The target is Gar1, the H/ACA RNA-protein complex protein, from Thermoprotei.

Target sequence: MRRLGYFIHRSSTGKLVVKLVSPRPPKIGVRVLNSKGRVVGRVIDVIGPVRSPYAIIKPTLSGVKLREYEELYLK

Starting antibody Fv, with heavy (HC) and light (LC) chains each numbered sequentially: VH: QVQLVQSGSELKKPGASVKVSCKASEYTFTDRDINWVKQAPGQGFEWMGWIRTDTGKPTYAQGFTGRFVFSLDTSVSTAYLQISSLKAEDTATYYCANRKTTRLDYWGQGTTVTVSS VL: DVVMTQTPPSLPVNPGEPASISCRSSQSHYPELSKLLLHWYLQKPGQSPQLLIYKASNRASGVPDRFSGSGSGTDFTLKISWVEAEDVGVYFCSQNEPPKYTFGGGTKLEIK

Co-folded model of the target and the binder:
Amino acid sequence: MRRLGYFIHRSSTGKLVVKLVSPRPPKIGVRVLNSKGRVVGRVIDVIGPVRSPYAIIKPTLSGVKLREYEELYLK
Amino acid sequence: QVQLVQSGSELKKPGASVKVSCKASEYTFTDRDINWVKQAPGQGFEWMGWIRTDTGKPTYAQGFTGRFVFSLDTSVSTAYLQISSLKAEDTATYYCANRKTTRLDYWGQGTTVTVSS
Amino acid sequence: DVVMTQTPPSLPVNPGEPASISCRSSQSHYPELSKLLLHWYLQKPGQSPQLLIYKASNRASGVPDRFSGSGSGTDFTLKISWVEAEDVGVYFCSQNEPPKYTFGGGTKLEIK
């Protein structure tokens, strides 16, 4: 699995905010995994300044628990 | 109440090693990650990095990737900072602090390491 | 490279007077995230740091309501509505650039 970044916060609309660890942004719609390979959601947006980007993730309906600062991944 | 109790202060010579312990109590050790912070005499704080208490995976800040090792012993709810090949510039007070969310909630009392020839 | 610029570096005040400490980040975030990542600590003389204000404006347990935090984006302020002798110490802001913490240089609050 390739590193995506760190889960920071759930937005007021329930989206996951992830601090990206790479300047190369993920493609919109790709699945996001936890460290155990479970799908936690999909990328719906990339925001923030070029040097400090964040991904916005639409979580799965199953509501997999996430610990703040938990590292997330791409396949 | 959450407590982090650190090992006692140490006087060392250049080239020696030191291992600072940070024992957690009054919470589930794996619920909060441990961060290490350096405060040189008369200076501010410098984040050294952190260790995930649920996996044991360390992350080191730039400048702390060489002689510094973070480790855990979860059976005794204890985190460790080891510094090898001590230099005079390592003279500082070292704090452990735990983190559940974005802030450093609780700090240990600090361990002063003095490196003198 | 994120820099936290904290002003003033030294703040002498008379007891009973207000105090204001500024913390400015070189890195902008959208307003809600910027607040979530911004915290204030106090190190009283001879003590370890203690959390004072978290997520820009929330007082930690036991912190009197004369302490308040505000701000968003790059500019944050810690205010003390009236200073007491027990408030002396060094105040530090921090902002996460996850997983990293960057601290301000500190503000030494002293009684005149």

All structures and binding outcomes here were predicted computationally, and none was measured.

## Candidate 1

HC D33R + LC L37V + LC N96L was predicted to impair binding severely. HC D33 had formed a salt bridge with Gar1 R67, LC N96 had hydrogen-bonded to Gar1 Y69, and LC L37 had grazed the surface. No reliable complex emerged. Placing arginine against arginine plausibly caused repulsion, though the other substitutions may have contributed.

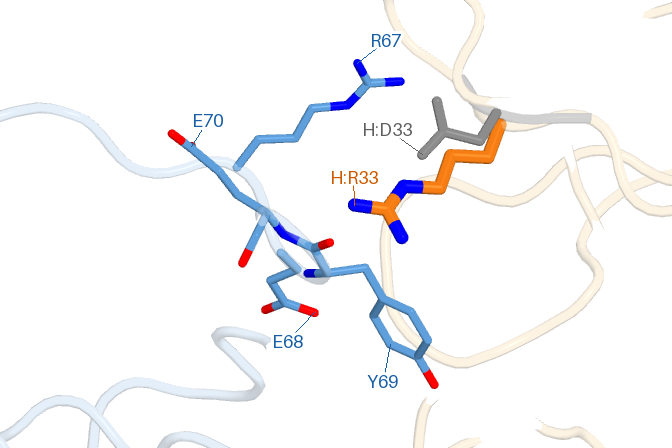
HC D33R overlaid on the earlier pose, with the old side chain gray, the new orange, and Gar1 R67, E68, Y69 and E70 blue. Here and below, any dashes link polar atoms that lie close in one sampled model; some don't hold up in repeat predictions, and the text doesn't count them.

## Candidate 2

HC T30Y + LC S28N + LC L33V was predicted to be neutral. The smaller valine still rested against Gar1 Y54, and LC position 28 remained peripheral. Hydrogen bonds from HC positions 30 and 52 to Gar1 R67 and Y69 disappeared, perhaps offset by one between LC H29 and Gar1 S52. The starting design remained the baseline.

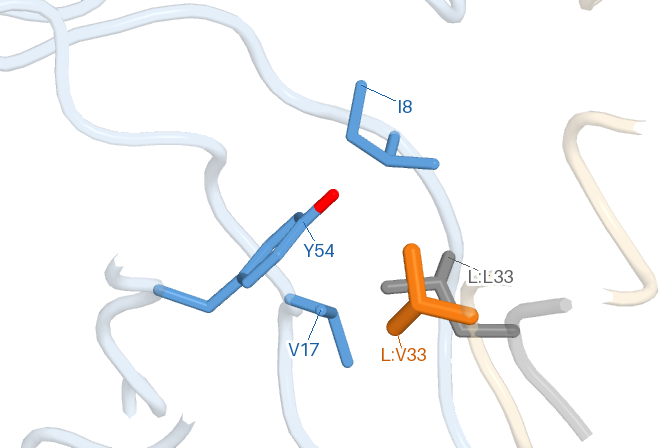
LC L33V beside Gar1 I8, V17 and Y54.

## Candidate 3

For HC R52G + HC T53V + LC L37F, the prediction was strongly deleterious. HC R52 had hydrogen-bonded to the Gar1 Y69 backbone despite lying near the positive Gar1 R67; the other two residues had made marginal contact. The antibody could not be placed convincingly, possibly because glycine removed supporting bulk from CDR-H2.

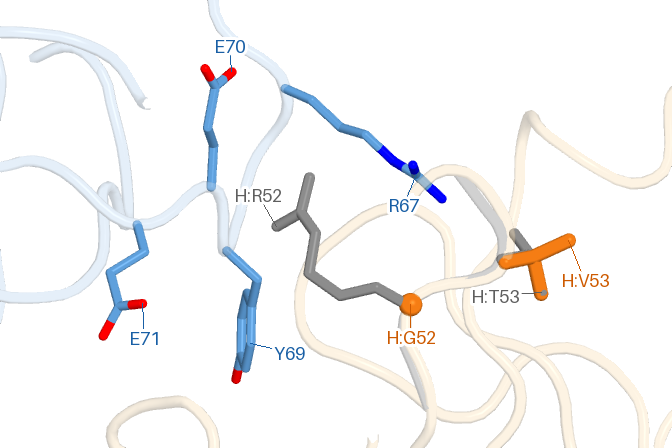
HC R52G + HC T53V overlaid on the earlier pose, near Gar1 R67, Y69, E70 and E71.

## Candidate 4

HC D33P + HC D54N + LC H29M was predicted to impair binding. It removed both carboxylates paired with Gar1 R67, along with a histidine lying against Gar1 Y54. Lost charge pairing is a reasonable explanation, but the resulting geometry was too uncertain to confirm it.

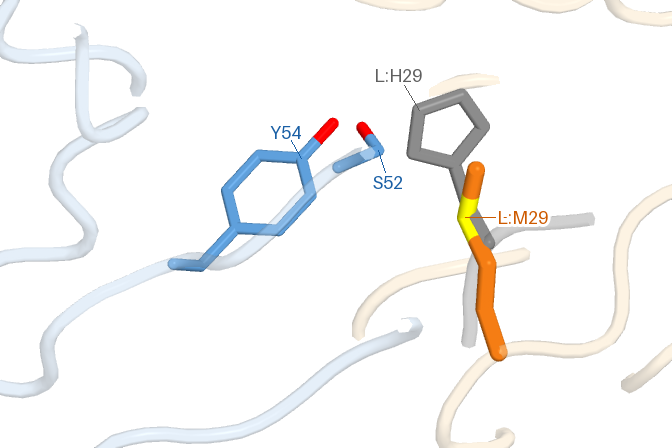
LC H29M near Gar1 S52 and Y54.

## Candidate 5

LC Y30W was predicted to improve binding. Tyrosine had contacted Gar1 I47, whereas tryptophan reached Gar1 I47, G48 and Y54, suggesting that the larger ring covered this nonpolar patch better. Elsewhere, LC H29 gained contact with Gar1 P49, while Gar1 R67 gained packing from HC D54 and lost a hydrogen bond to the HC D31 backbone. This became the baseline.

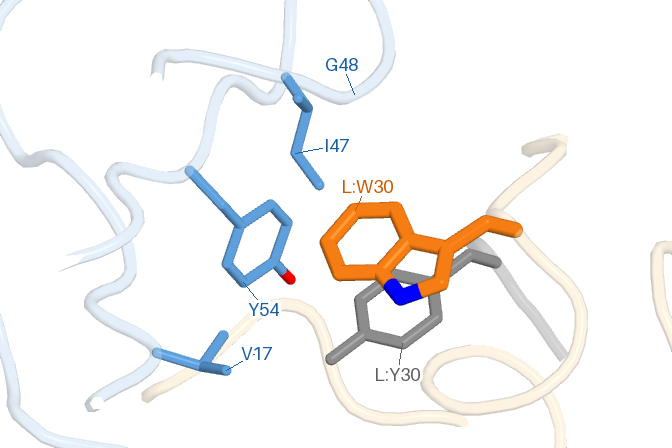
LC Y30W with Gar1 V17, I47, G48 and Y54.

## Candidate 6

LC Y101F was predicted to be highly deleterious. The tyrosine had only brushed Gar1 Y69, yet removing its hydroxyl left no dependable binding mode. The contacts do not explain this result.

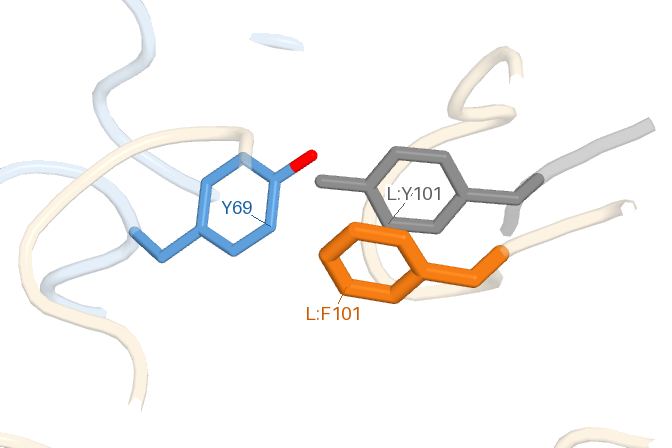
LC Y101F beside Gar1 Y69.

## Candidate 7

Combining HC R52S + LC H29K + LC Y101V was predicted to impair binding greatly. The original residues had contacted the Gar1 Y69 backbone, lain against Gar1 P49 and Y54, and skimmed Gar1 Y69, respectively. Shortening HC R52 again accompanied an uncertain complex, although its share cannot be separated.

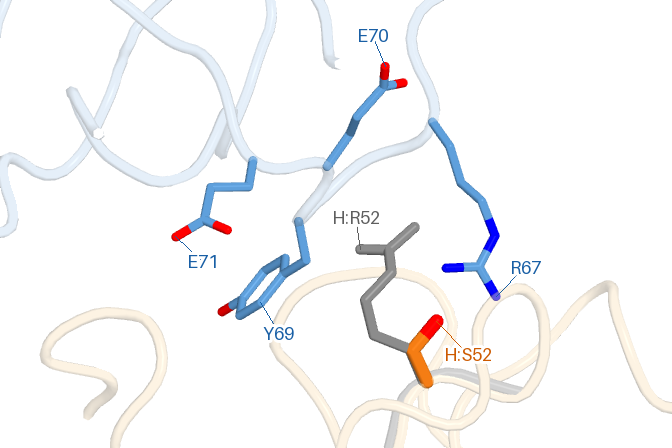
HC R52S overlaid on the earlier pose, with Gar1 R67, Y69, E70 and E71.

## Candidate 8

HC T30F + HC D33A + HC K100R was strongly deleterious in the prediction. HC T30 and D33 had held Gar1 R67 through a backbone hydrogen bond and a salt bridge, while HC K100 had scarcely reached Gar1 E68. New contacts could not be assigned, but the missing aspartate was again a suspect.

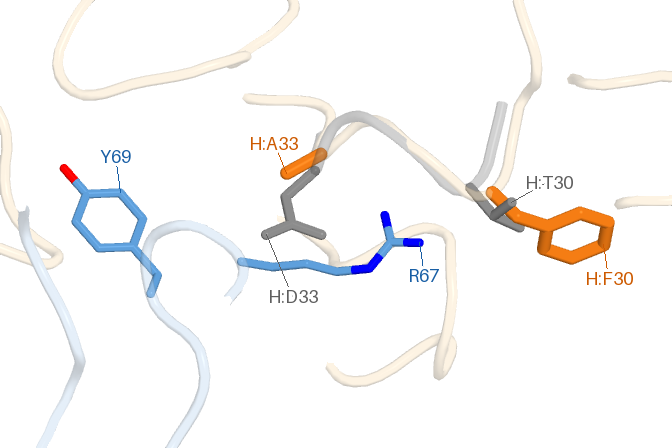
HC T30F + HC D33A near Gar1 R67 and Y69.

## Candidate 9

LC P98E was predicted to impair binding sharply. Proline had nestled among Gar1 I8, K19 and Y69, and glutamate gave no credible complex. Despite the nearby lysine, this site probably suited a compact, nonpolar ring that also stiffened CDR-L3.

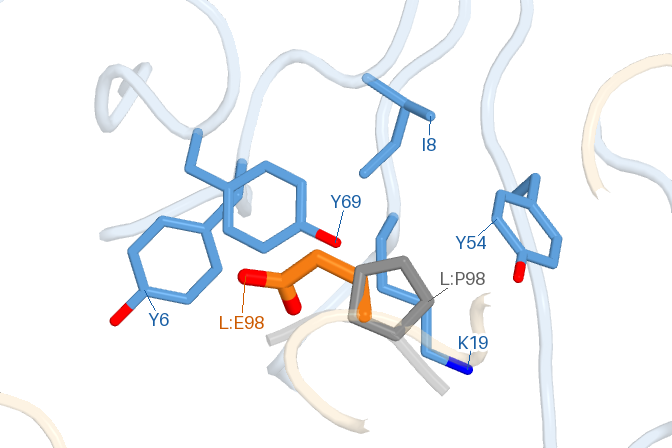
LC P98E among Gar1 Y6, I8, K19, Y54 and Y69.

## Candidate 10

With HC T102S, the predicted effect was neutral. Threonine had lightly touched Gar1 I8, E68 and Y69. Serine settled against Gar1 Y69, but HC W50, R52 and D54 each lost an interaction, perhaps cancelling the gain. The substitution was not kept.

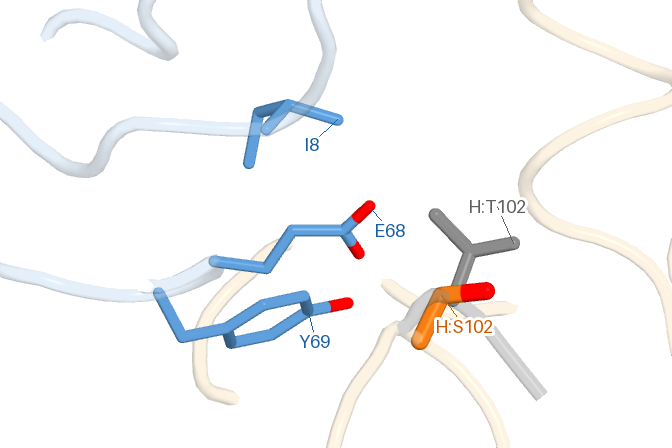
HC T102S beside Gar1 I8, E68 and Y69.

## Candidate 11

HC T30R + HC D54N + LC L37V was predicted to be severely deleterious. Both HC residues had engaged Gar1 R67, while LC L37 had grazed Gar1 Y54. No trustworthy arrangement remained. Adding a positive charge while removing a negative one probably made the site less hospitable to the target's arginine.

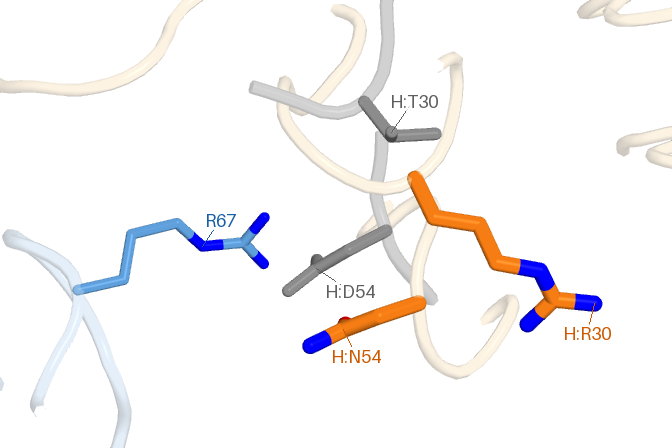
HC T30R + HC D54N around Gar1 R67.

## Candidate 12

On its own, HC R99M was predicted to impair binding drastically. Arginine had lain against Gar1 Y69, and with methionine the complex became uncertain. A long nonpolar chain was apparently insufficient, suggesting a role for the charged guanidinium near Gar1 E68.

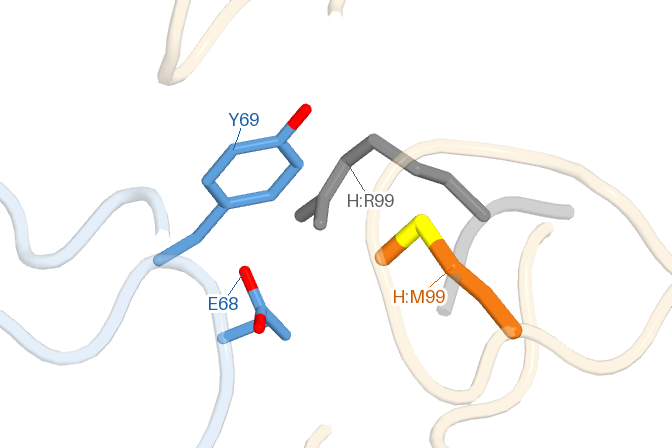
HC R99M with Gar1 E68 and Y69.

## Candidate 13

The prediction for LC L37E was strongly deleterious. Leucine had made only glancing contact with Gar1 Y54, so lost packing hardly explains the absence of a reliable complex. Partly burying a carboxylate in nonpolar surroundings may have been the larger cost.

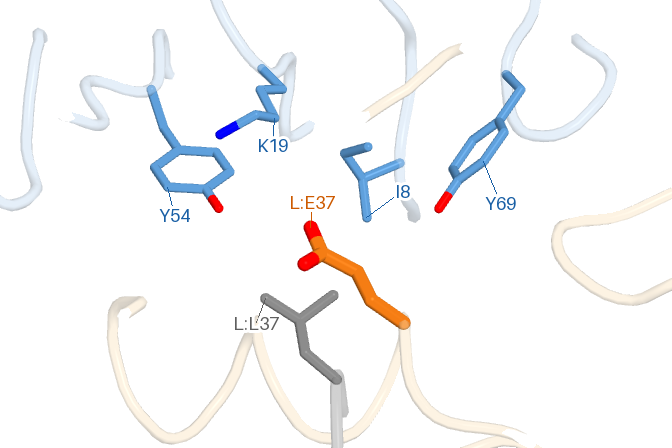
LC L37E near Gar1 I8, K19, Y54 and Y69.

## Candidate 14

LC E32D + LC P98F + LC K100A was predicted to impair binding heavily, leaving the interface undefined. LC E32 had been peripheral and LC K100 had lacked steady contact. That points tentatively to LC P98, whose niche by Gar1 I8, K19 and Y69 may have required proline's shape as well as hydrophobicity.

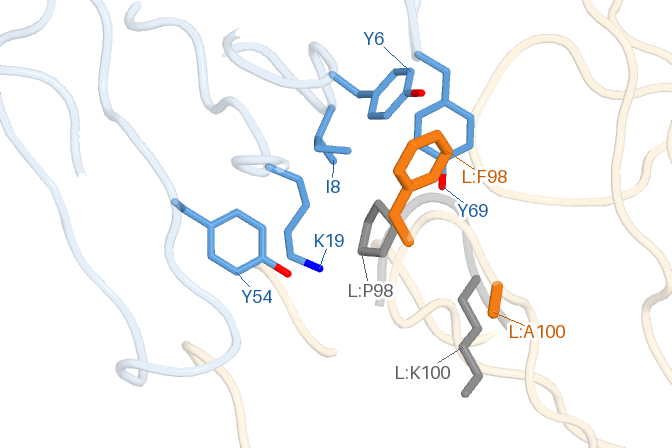
LC P98F + LC K100A with Gar1 Y6, I8, K19, Y54 and Y69.

## Candidate 15

HC T102G + LC L37F + LC Y101F was predicted to be beneficial. Two marginal positions now made firm contact, LC F37 with Gar1 I8 and LC F101 with Gar1 Y69, while HC G102 stayed at the fringe. LC L33 and E97 gained contacts with Gar1 V17 and K19, although LC H29 lost its packing and HC R52 its hydrogen bond.

Because LC Y101F alone had been predicted to be highly deleterious, its effect evidently depended on its companions. Glycine may have made room for the rings. All three substitutions entered the baseline.

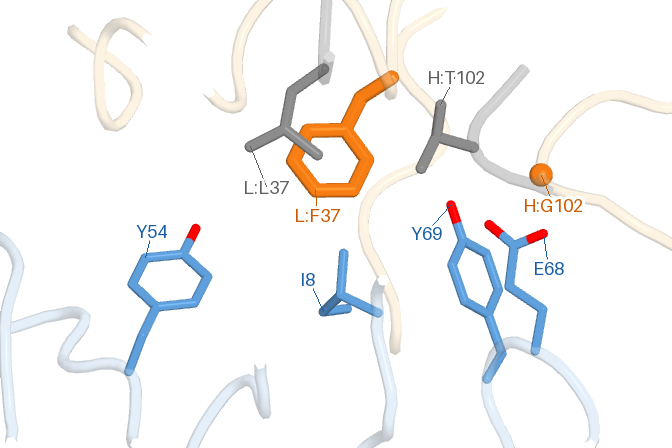
HC T102G + LC L37F beside Gar1 I8, Y54, E68 and Y69.

## Candidate 16

Together, HC T101N + LC N96L + LC K100L were predicted to improve binding. HC position 101 went from brushing Gar1 E68 to forming a backbone hydrogen bond with it, and HC R99 gained a salt bridge to the same glutamate. LC L96 retained the backbone hydrogen bond to Gar1 Y69, and LC position 100 still lacked steady contact. Better engagement of Gar1 E68 may explain the gain, though no substitution was isolated. This became the baseline.

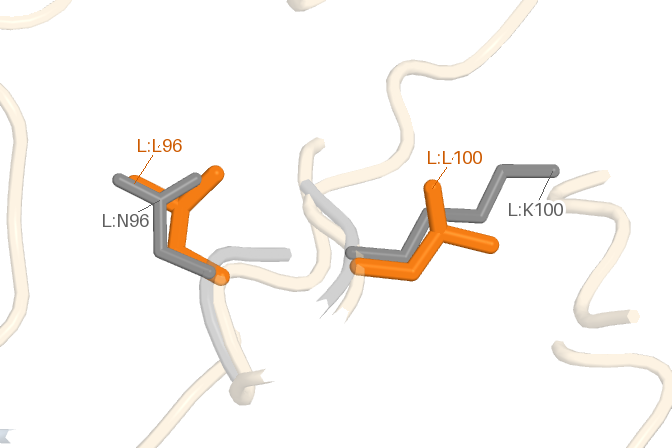
LC N96L + LC K100L, with no Gar1 residue close enough to be drawn.

## Candidate 17

LC L33V + LC P98S + LC F101G was predicted to be very deleterious. LC L33 had covered Gar1 V17 and Y54, LC P98 had met Gar1 Y6, I8 and Y69, and LC F101 had also pressed against Gar1 Y69. No convincing complex formed, probably because too much nonpolar surface was removed.

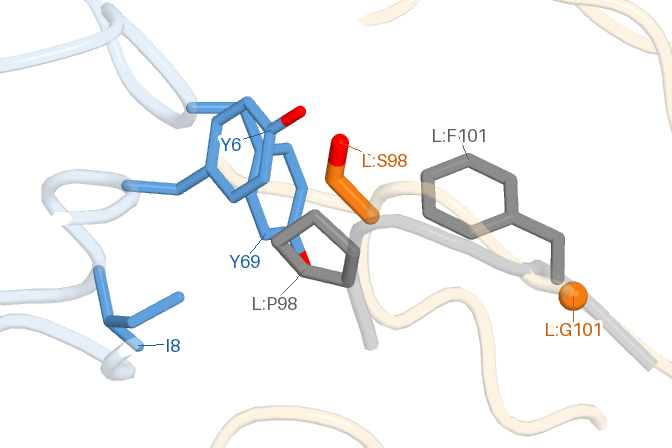
LC P98S + LC F101G near Gar1 Y6, I8 and Y69.

## Candidate 18

HC D33N + HC R99Y + LC L33V was predicted to impair binding severely. HC N33 offered Gar1 R67 a hydrogen bond in place of a salt bridge. HC Y99 still contacted Gar1 Y69 but lost arginine's bonds to Gar1 E68, and the HC K57 bridge to Gar1 E71 also vanished. LC V33 kept Gar1 Y54 and traded Gar1 V17 for I8. New packing elsewhere apparently could not replace the charge pairs.

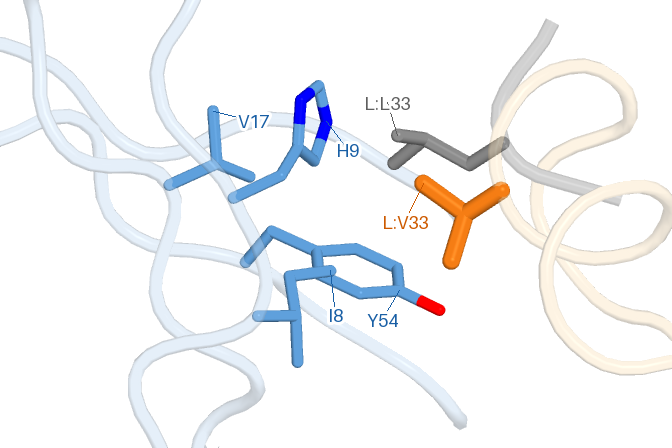
LC L33V with Gar1 I8, H9, V17 and Y54.

## What Gar1 wants from a binder

Candidate 16 was the best design, predicted to bind far better than the start. It carried HC T101N + HC T102G + LC Y30W + LC L37F + LC N96L + LC K100L + LC Y101F.

Final sequence: VH: QVQLVQSGSELKKPGASVKVSCKASEYTFTDRDINWVKQAPGQGFEWMGWIRTDTGKPTYAQGFTGRFVFSLDTSVSTAYLQISSLKAEDTATYYCANRKNGRLDYWGQGTTVTVSS VL: DVVMTQTPPSLPVNPGEPASISCRSSQSHWPELSKLFLHWYLQKPGQSPQLLIYKASNRASGVPDRFSGSGSGTDFTLKISWVEAEDVGVYFCSQLEPPLFTFGGGTKLEIK

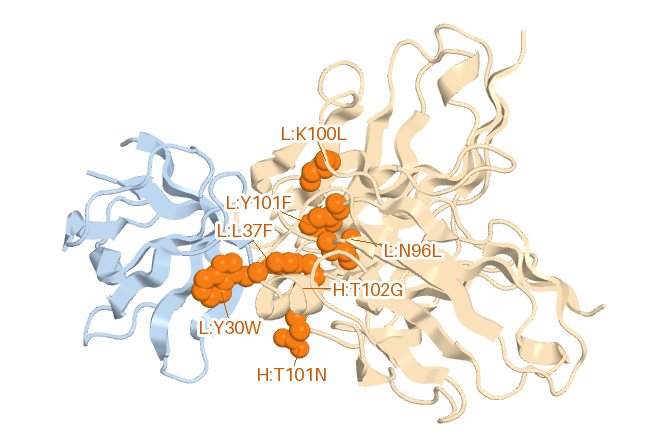
The final complex, with Gar1 pale blue, the antibody pale orange and substituted side chains as orange spheres.

On the HC side, the predictions favored complementary charges: aspartates at HC 33 and 54 for Gar1 R67, arginine at HC 99 for Gar1 E68, and lysine at HC 57, never varied, for Gar1 E71. Backbone hydrogen bonds from HC N101 and G102 also held Gar1 E68.

On the LC side, they favored well-fitted nonpolar groups: tryptophan at LC 30 over Gar1 I47 and G48, proline at LC 98 among Gar1 Y6, I8 and Y69, and phenylalanines at LC 37 and 101 against Gar1 I8 and Y69, introduced together with HC G102.

They disfavored glutamate at LC 37 or 98, methionine at HC 99, and LC Y101F alone. Replacing HC D33, R52 or D54 was also consistently unfavorable, although that evidence came only from combined substitutions.